Designing a minibinder against AmmeMemoRadiSam system protein A

The site on this target, AmmeMemoRadiSam system protein A from Chloroflexota, poses a problem of mixed chemistry. Hydrophobic side chains and exposed backbone lie among arginines and a lysine, whose long nonpolar stems end in positive charges. Covering such a surface displaces water, so a binder has to fit the greasy parts while leaving the polar groups with suitable partners.

The target sequence is: MSHPLVELARQTLQETIVHHRPFSAPADVVQQFPTPAAVFVTLWTADGALRGCIGSVVPVTASLAAEVVAGSVAAATRDPRFRPVTPDEVPSLRIEVSVLGEPEPVDSLSDLDPARFGVIVVRQRDGRRGLLLPNIEGIETPALQVALARRKATIGADEPIRLFRFSTEKYD

The starting design, a 68-residue minibinder, is: RKVRYRVRYYDKDDELKTKEVVLEDGKIKFEGEIITTNDLPHFDELTGTVDAFVKIDGKIQLLHLKLQ

Backbone model:
């Protein structure tokens, strides 16, 4: 019993990769998820190797369902780390859909939890931002998570920042 | 298949560095470590970037890779 977004991703690959047909999200799936959100689609081989993973930390389409359709095609065909997925591979792929929640401001490190929340640091003087996802192996404290988010965006350790957290929901 | 990246990272002295690396056969070699594709999270198609987090000398290092 797969989550509807995972079923949508699978249907997308079936139609676009196996049957070579354009595919758009069905209206009932669009209505089931009315709030736009950023999405990653991750494809794994049956034996657990990464096969493709495309997404953005901001939504680029009008609906969550459309993000999943676009992300599925991108993960299968446009990840530069891999050759395009072939029709023969589609039945055995394991599909994971990650949906990012809306960021919310936080006042202190005590509101962060790297196992549950990603972080966005925003430099106060110019709005430069760095983002890290939650649940990254080895990044187990809020202080380290924030420090690495600063480094990702080349924000100095002493520069004033604002902090935001966001959740992710993973479906497989 | 070979894919070239520019890696931005902070070295052991906390100095910002860049260099070029190649992803080949699902692997990048960086400072004596092997980074596999399973260690690379999502590829951001809008910016052409991916992050890797590797442990070097007991310390987590962020490698910010940009597609060339």
């Amino acid at each position: 019993m797969s989550h509807p977004l995972v079923e949508l991703a699978r249907q997308t690959l079936q139609e676009t990769i196996v049957h070579h047909r354009p595919f758009s999200a069905p209206a009932d799936v669009v209505q089931q998820f009315p709030t736009p959100a950023a999405v990653f689609v991750t494809l794994w081989t049956a034996d657990g190797a990464l096969r493709g993973c495309i997404g953005s930390v901001v939504p680029v389409t009008a609906s969550l369902a459309a993000e999943v359709v676009a992300g599925s095609v991108a993960a299968a065909t446009r990840d530069p780390r891999f050759r395009p997925v072939t029709p023969d591979e589609v039945p055995s792929l394991r599909i994971e859909v990650s949906v990012l929640g809306e960021p919310e401001p936080v006042d202190s490190l005590s509101d962060l939890d790297p196992a549950r929340f990603g972080v966005i640091v925003v430099r106060q003087r110019d709005g430069r931002r760095g983002l890290l996802l939650p649940n990254i192996e080895g990044i187990e404290t809020p202080a380290l998570q924030v420090a690495l988010a600063r480094r990702k965006a080349t924000i100095g350790a002493d520069e004033p920042i604002r902090l935001f957290r966001f959740s992710t929901e993973k479906y497989d | 298949r070979k894919v070239r990246y520019r890696v931005r990272y902070y070295d052991k002295d906390d100095e910002l560095k860049t260099k070029e690396v190649v992803l080949e056969d699902g692997k990048i070699k960086f400072e004596g470590e092997i980074i596999t594709t399973n260690d690379l999270p999502h590829f951001d198609e809008l910016t052409g970037t991916v992050d890797a987090f590797v442990k070097i000398d007991g310390k987590i290092q962020l490698l910010h890779l940009k597609l060339q």

All structures and outcomes here are computed, with effects on binding predicted from modelled interfaces rather than measured.

In the starting model, a long binder loop that includes H42, F43 and E45 lies along the target's C53 and I54 and reaches its R78, P80 and R81. The binder's strands meet a second patch, around the target's helical L148, R151 and K152. Each mutant is compared with the baseline, the best design up to that point. Changes always refer to binder residues.

The first mutant, H42M, ranks higher than the starting design. Position 42 sits in the long loop, where histidine rests against the target's F40 and C53, and methionine keeps those same partners. A plausible reading is that a flexible, nonpolar side chain suits this hydrophobic spot better than a polar ring that needs hydrogen bonds when buried. M42 joins the baseline.

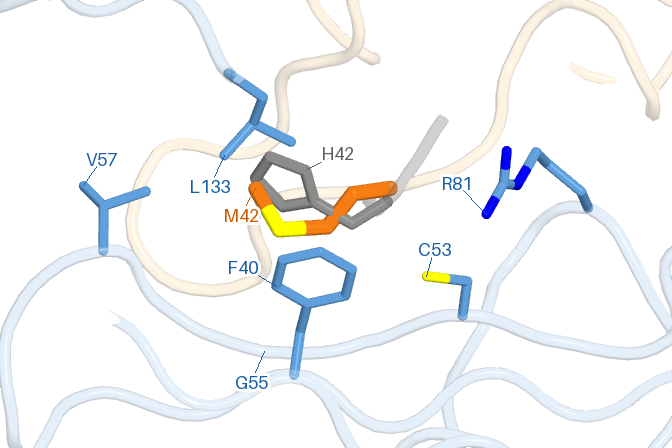
H42M is shown with the old side chain in gray, the new one in orange and target residues, including F40 and C53, in blue. Only one of the repeated predictions is pictured each time, with dashes for its possible hydrogen bonds; the discussion ignores those that don't recur across predictions.

R1M/V7A is predicted to bind more tightly. At the binder's N-terminus, arginine only grazes the target's P80 and R83, whereas methionine settles against its R81 and F82. Position 7, in the first strand, has no lasting target contact as either valine or alanine. Elsewhere, the binder's F43 gains a backbone hydrogen bond to the target's G55, and binder L46 meets target V60. Removing a positive side chain from an arginine-rich neighborhood may help, but the two changes are not tested separately. Both are carried forward.

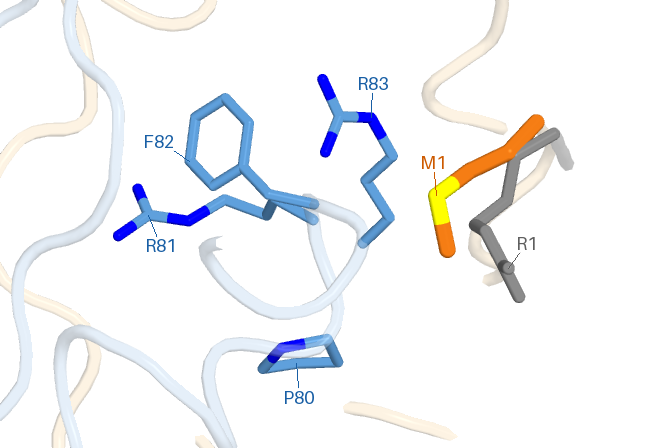
R1M is shown beside the target's P80, R81, F82 and R83.

L23M ranks about level with the baseline. The leucine, in the binder's second strand, leans on the target's R81, and methionine makes no steady contact in its place. Since the loss costs nothing evident, this contact probably contributes little. The baseline keeps L23.

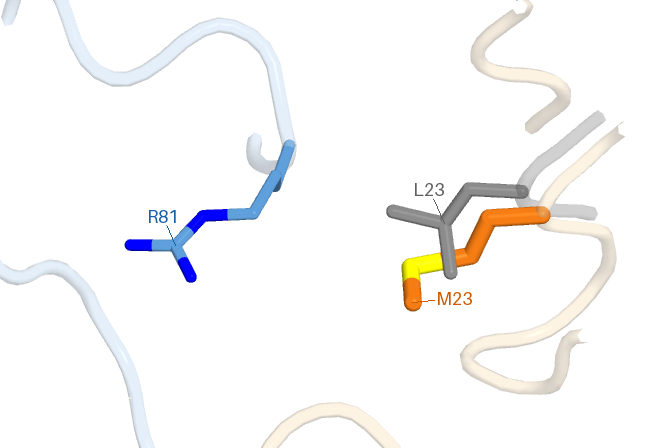
L23M is shown with the target's R81.

For D51N/L62E, the predicted effect is strongly negative. In the baseline, D51 in the fifth strand forms a salt bridge with the target's K152, while L62 in the sixth lies against that lysine and the target's L148. The mutant cannot be placed reliably on the target, so its new contacts are unknown. Asparagine removes a complementary charge and glutamate puts a charge on a nonpolar contact, and either could be responsible. Neither is kept.

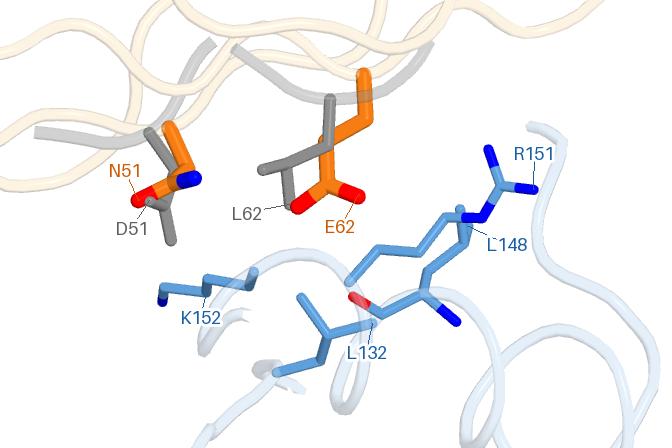
D51N/L62E is shown with the target's L132, L148, R151 and K152.

V3A leaves the ranking essentially unchanged. This first-strand valine only brushes the target's P80 and R81, and the smaller alanine loses that touch, while the binder's M1 picks up a contact with target R83. Position 3 appears peripheral, and the baseline stays as it is.

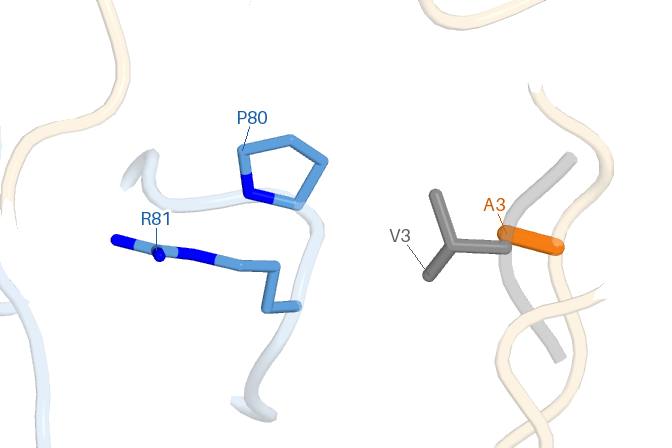
V3A is shown near the target's P80 and R81.

D14S/E45R ranks far lower. D14, in the second strand, has a salt bridge with the target's R151, which serine reduces to a hydrogen bond. E45, in the long loop, has a salt bridge with the target's R78. Arginine there still lies against target I54 and keeps the backbone hydrogen bond to target G55, but it loses the bridge and brings a positive charge to a positive region. Lost charge pairing is the likely cause, though this mutant cannot divide the cost between the two sites. Both acids stay.

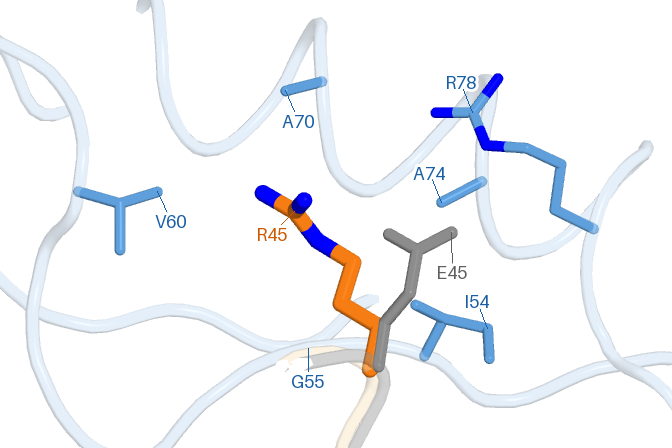
E45R is shown among target residues including I54, G55 and R78.

E45N, made alone, also ranks far worse than the baseline. Asparagine preserves the contact with the target's I54 and the backbone bond to its G55, but the salt bridge to its R78 disappears. No positive charge is introduced this time, so the result suggests that the glutamate itself is valuable, through its charge, its reach or both. The change is discarded.

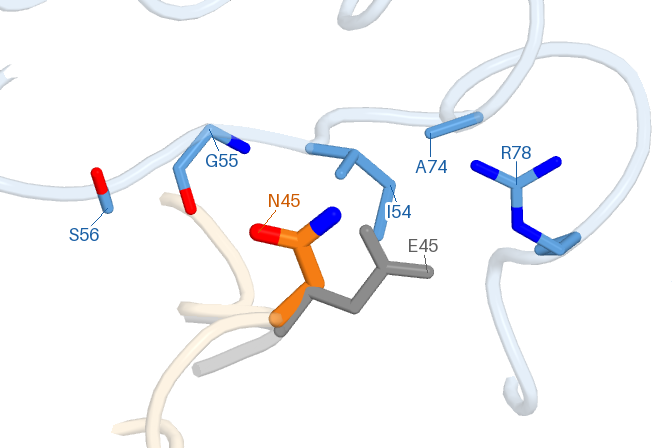
E45N is shown with the target's I54, G55, S56, A74 and R78.

E45Q/L62Q is predicted to bind more weakly. Glutamine has the length of glutamate and retains the contacts with the target's I54 and G55, yet it too lacks the bridge to target R78. At position 62, glutamine stays against the target's L148 and hydrogen bonds to its backbone, but gives up target K152. Other contacts shift: binder M42 trades target G55 for L133, binder D44 bonds to the backbone of target V57, and binder L67 leaves target P80. The result fits a need for negative charge at 45, although L62Q may share the cost. The baseline holds.

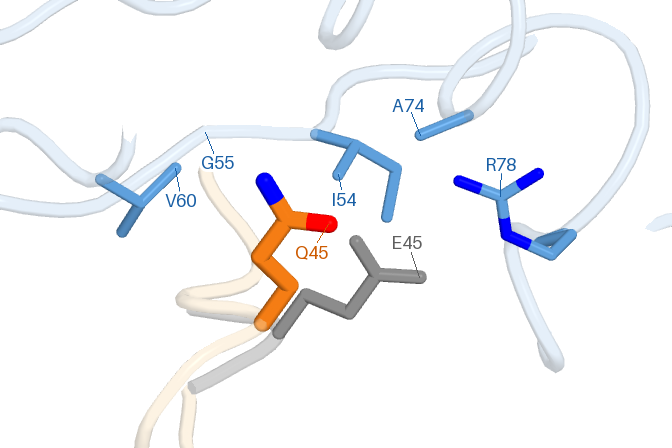
E45Q is shown with the target's I54, G55, V60, A74 and R78.

L46N has no clear predicted effect. The loop leucine touches the target's S56 and V60, while asparagine only skims S56, and the backbone bond between binder F43 and target G55 is lost as well. These contacts appeared with R1M/V7A, but they seem dispensable, a reminder that a contact accompanying an improvement need not explain it. L46 remains.

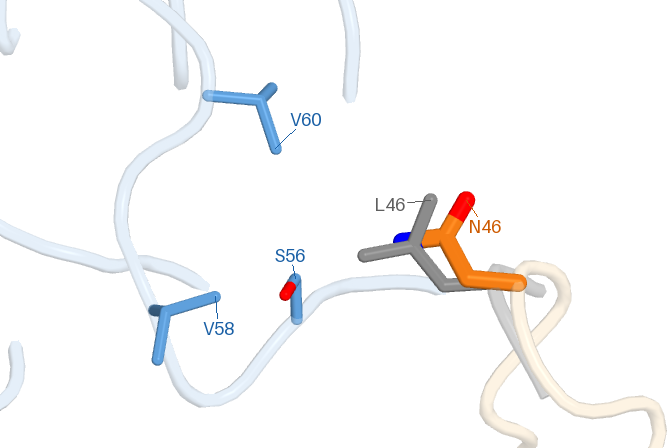
L46N is shown with the target's S56, V58 and V60.

L23R ranks lower. Where leucine rests on the target's R81, arginine makes only glancing contact with R81 and F82. Binder T37 gains a contact with target L50, and binder L46 loses target V60. Because methionine at 23 gives up the R81 contact without penalty, lost packing is an unlikely explanation, and a positive charge next to the target's arginine is the better guess. Leucine is retained.

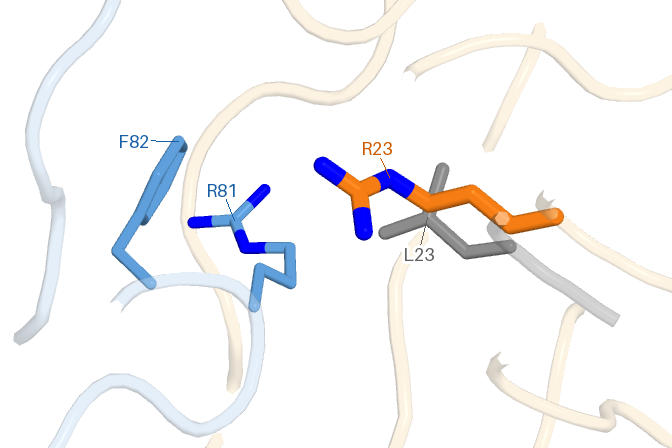
L23R is shown beside the target's R81 and F82.

With R8F/L67Y, predicted binding is much weaker. R8, in the first strand, hydrogen bonds to the backbone of the target's K152 and lies along its T154. Phenylalanine has no side-chain donor and makes no stable target contact. In the sixth strand, tyrosine at 67 meets the target's P80 just as leucine does. The visible loss is at position 8, though the bulkier tyrosine cannot be cleared, and both changes are dropped.

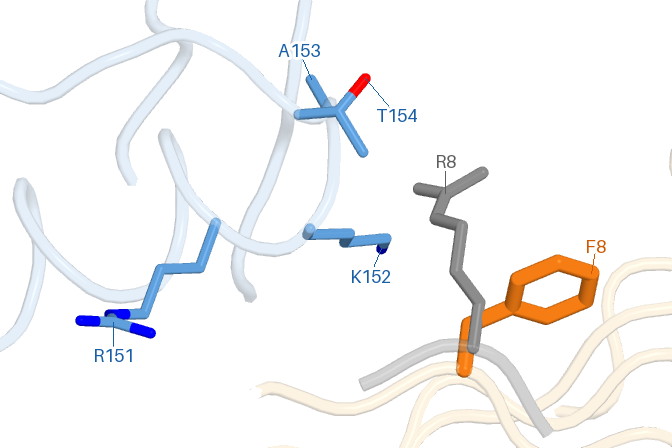
R8F is shown with the target's R151, K152, A153 and T154.

P41R ranks much the same as the baseline. The loop's backbone hydrogen bond to the target's R81 survives, and the arginine adds a contact with target W44 and a salt bridge with target E96. It also comes close to the like charge of target K170, and binder T37 loses its contact with target F82. Gains and losses may simply cancel, so a new salt bridge is no guarantee of progress. Proline stays.

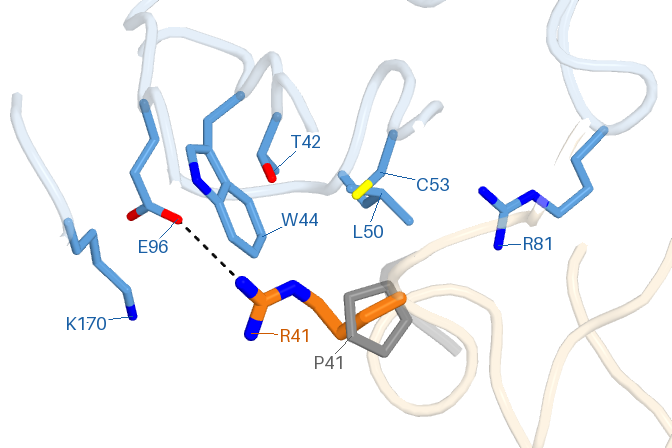
P41R is shown among target residues including W44, R81, E96 and K170.

Y5F ranks better. Both tyrosine and phenylalanine at this first-strand position make only marginal contact with the target's R81, so the contacts do not explain the gain. Removing the hydroxyl might improve the binder's own packing, but that is conjecture. F5 enters the baseline.

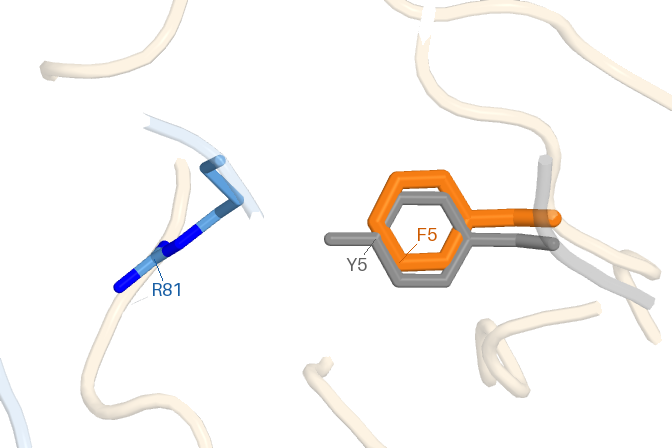
Y5F is shown near the target's R81.

The predicted effect of Y10M/L40W is negative. In the first strand, methionine takes over tyrosine's contact with the target's R151. In the long loop, leucine is only loosely in touch with target L50 and R81, whereas tryptophan lies against R81 and makes a backbone hydrogen bond to it. Meanwhile, binder R8 loses its contact with target T154. An aromatic ring may suit R151 better than methionine does, or tryptophan may crowd the loop, but the contacts do not decide between these ideas. Neither change is adopted.

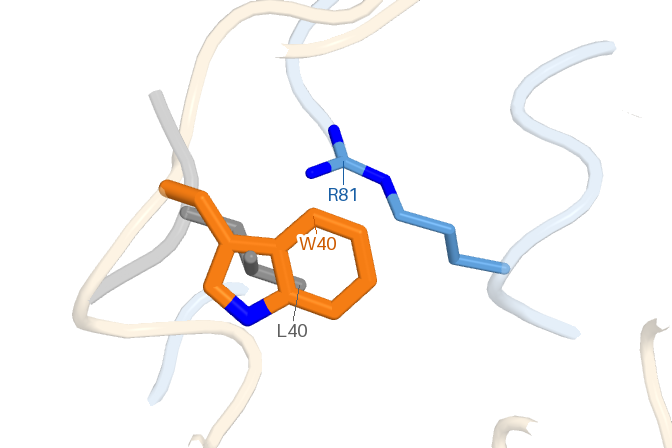
L40W is shown with the target's R81.

R8Q/D51I ranks worse. Glutamine at 8 hydrogen bonds to the target's T154 but lacks arginine's bond to the backbone of target K152. Isoleucine at 51 still touches that lysine but cannot form a salt bridge. The binder's H64 switches from resting against K152 to bonding with its backbone, which apparently does not compensate. Both changes remove a polar interaction with the same target residue, and their shares of the loss are unknown. R8 and D51 remain.

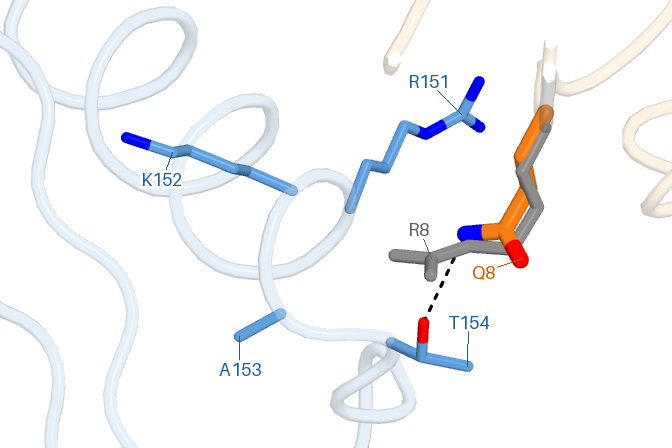
R8Q is shown with the target's R151, K152, A153 and T154.

F5M/T37V is predicted to bind far more weakly. Methionine at 5 loses phenylalanine's faint touch on the target's R81, and valine at loop position 37 meets the target's F82 as threonine does. Such small differences do not account for so large a drop. The ring at 5 or the hydroxyl at 37 may support the binder's own shape, though neither change is isolated. Both are set aside.

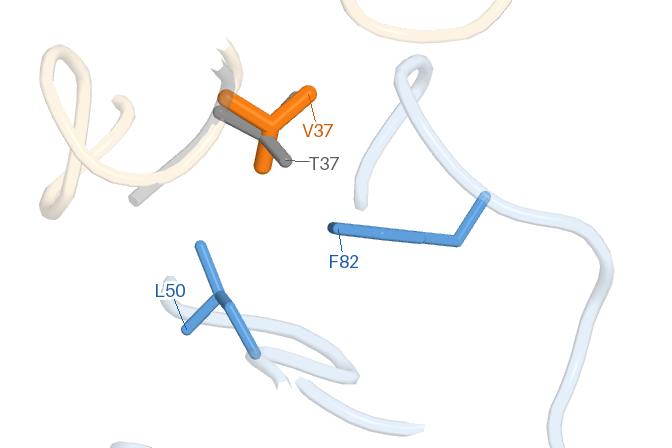
T37V is shown with the target's L50 and F82.

The best design overall carries R1M/Y5F/V7A/H42M. It ranks far higher than the starting design, and its interface is predicted with confidence.

Its sequence is: MKVRFRARYYDKDDELKTKEVVLEDGKIKFEGEIITTNDLPMFDELTGTVDAFVKIDGKIQLLHLKLQ

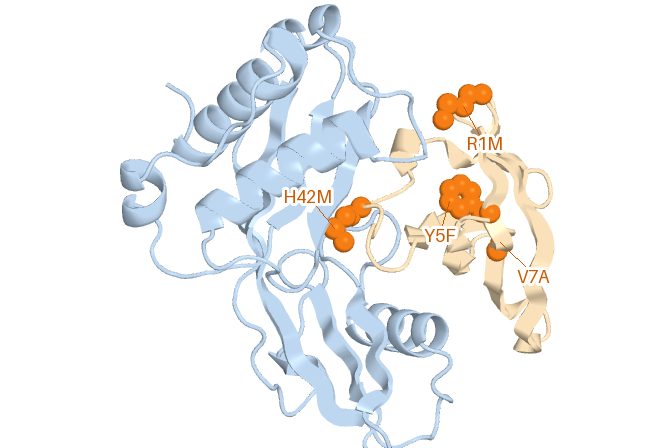
The final complex is shown with the target in pale blue, the binder in pale orange and the side chains that differ from the start as orange spheres.

The predictions favor a binder that combines nonpolar packing with well-placed acids. In the long loop, the clearest preferences are methionine over histidine at 42, against the target's F40 and C53, and glutamate at 45, paired with its R78. Between them, binder F43 bonds to the backbone of target C53 and covers target I54 and P80. At the second patch, the predictions favor keeping binder D14 and D51 opposite target R151 and K152, binder R8 as a donor to the K152 backbone, and binder Y10 and L62 as packing partners, although all of that evidence comes from paired changes. Binder F53 and I60 supply further nonpolar contact around target L132, I139 and L144, but like F43 they are untested.

Toward the edge of the interface, the predictions favor phenylalanine at binder position 5 and the combination of M1 with A7, and they tolerate the changes tried at 3, 41 and 46. They argue against removing the acids that face the target's positive charges, placing arginine at 23 beside the target's R81, or replacing the binder's F5 and T37 together, however modest those residues' contacts look.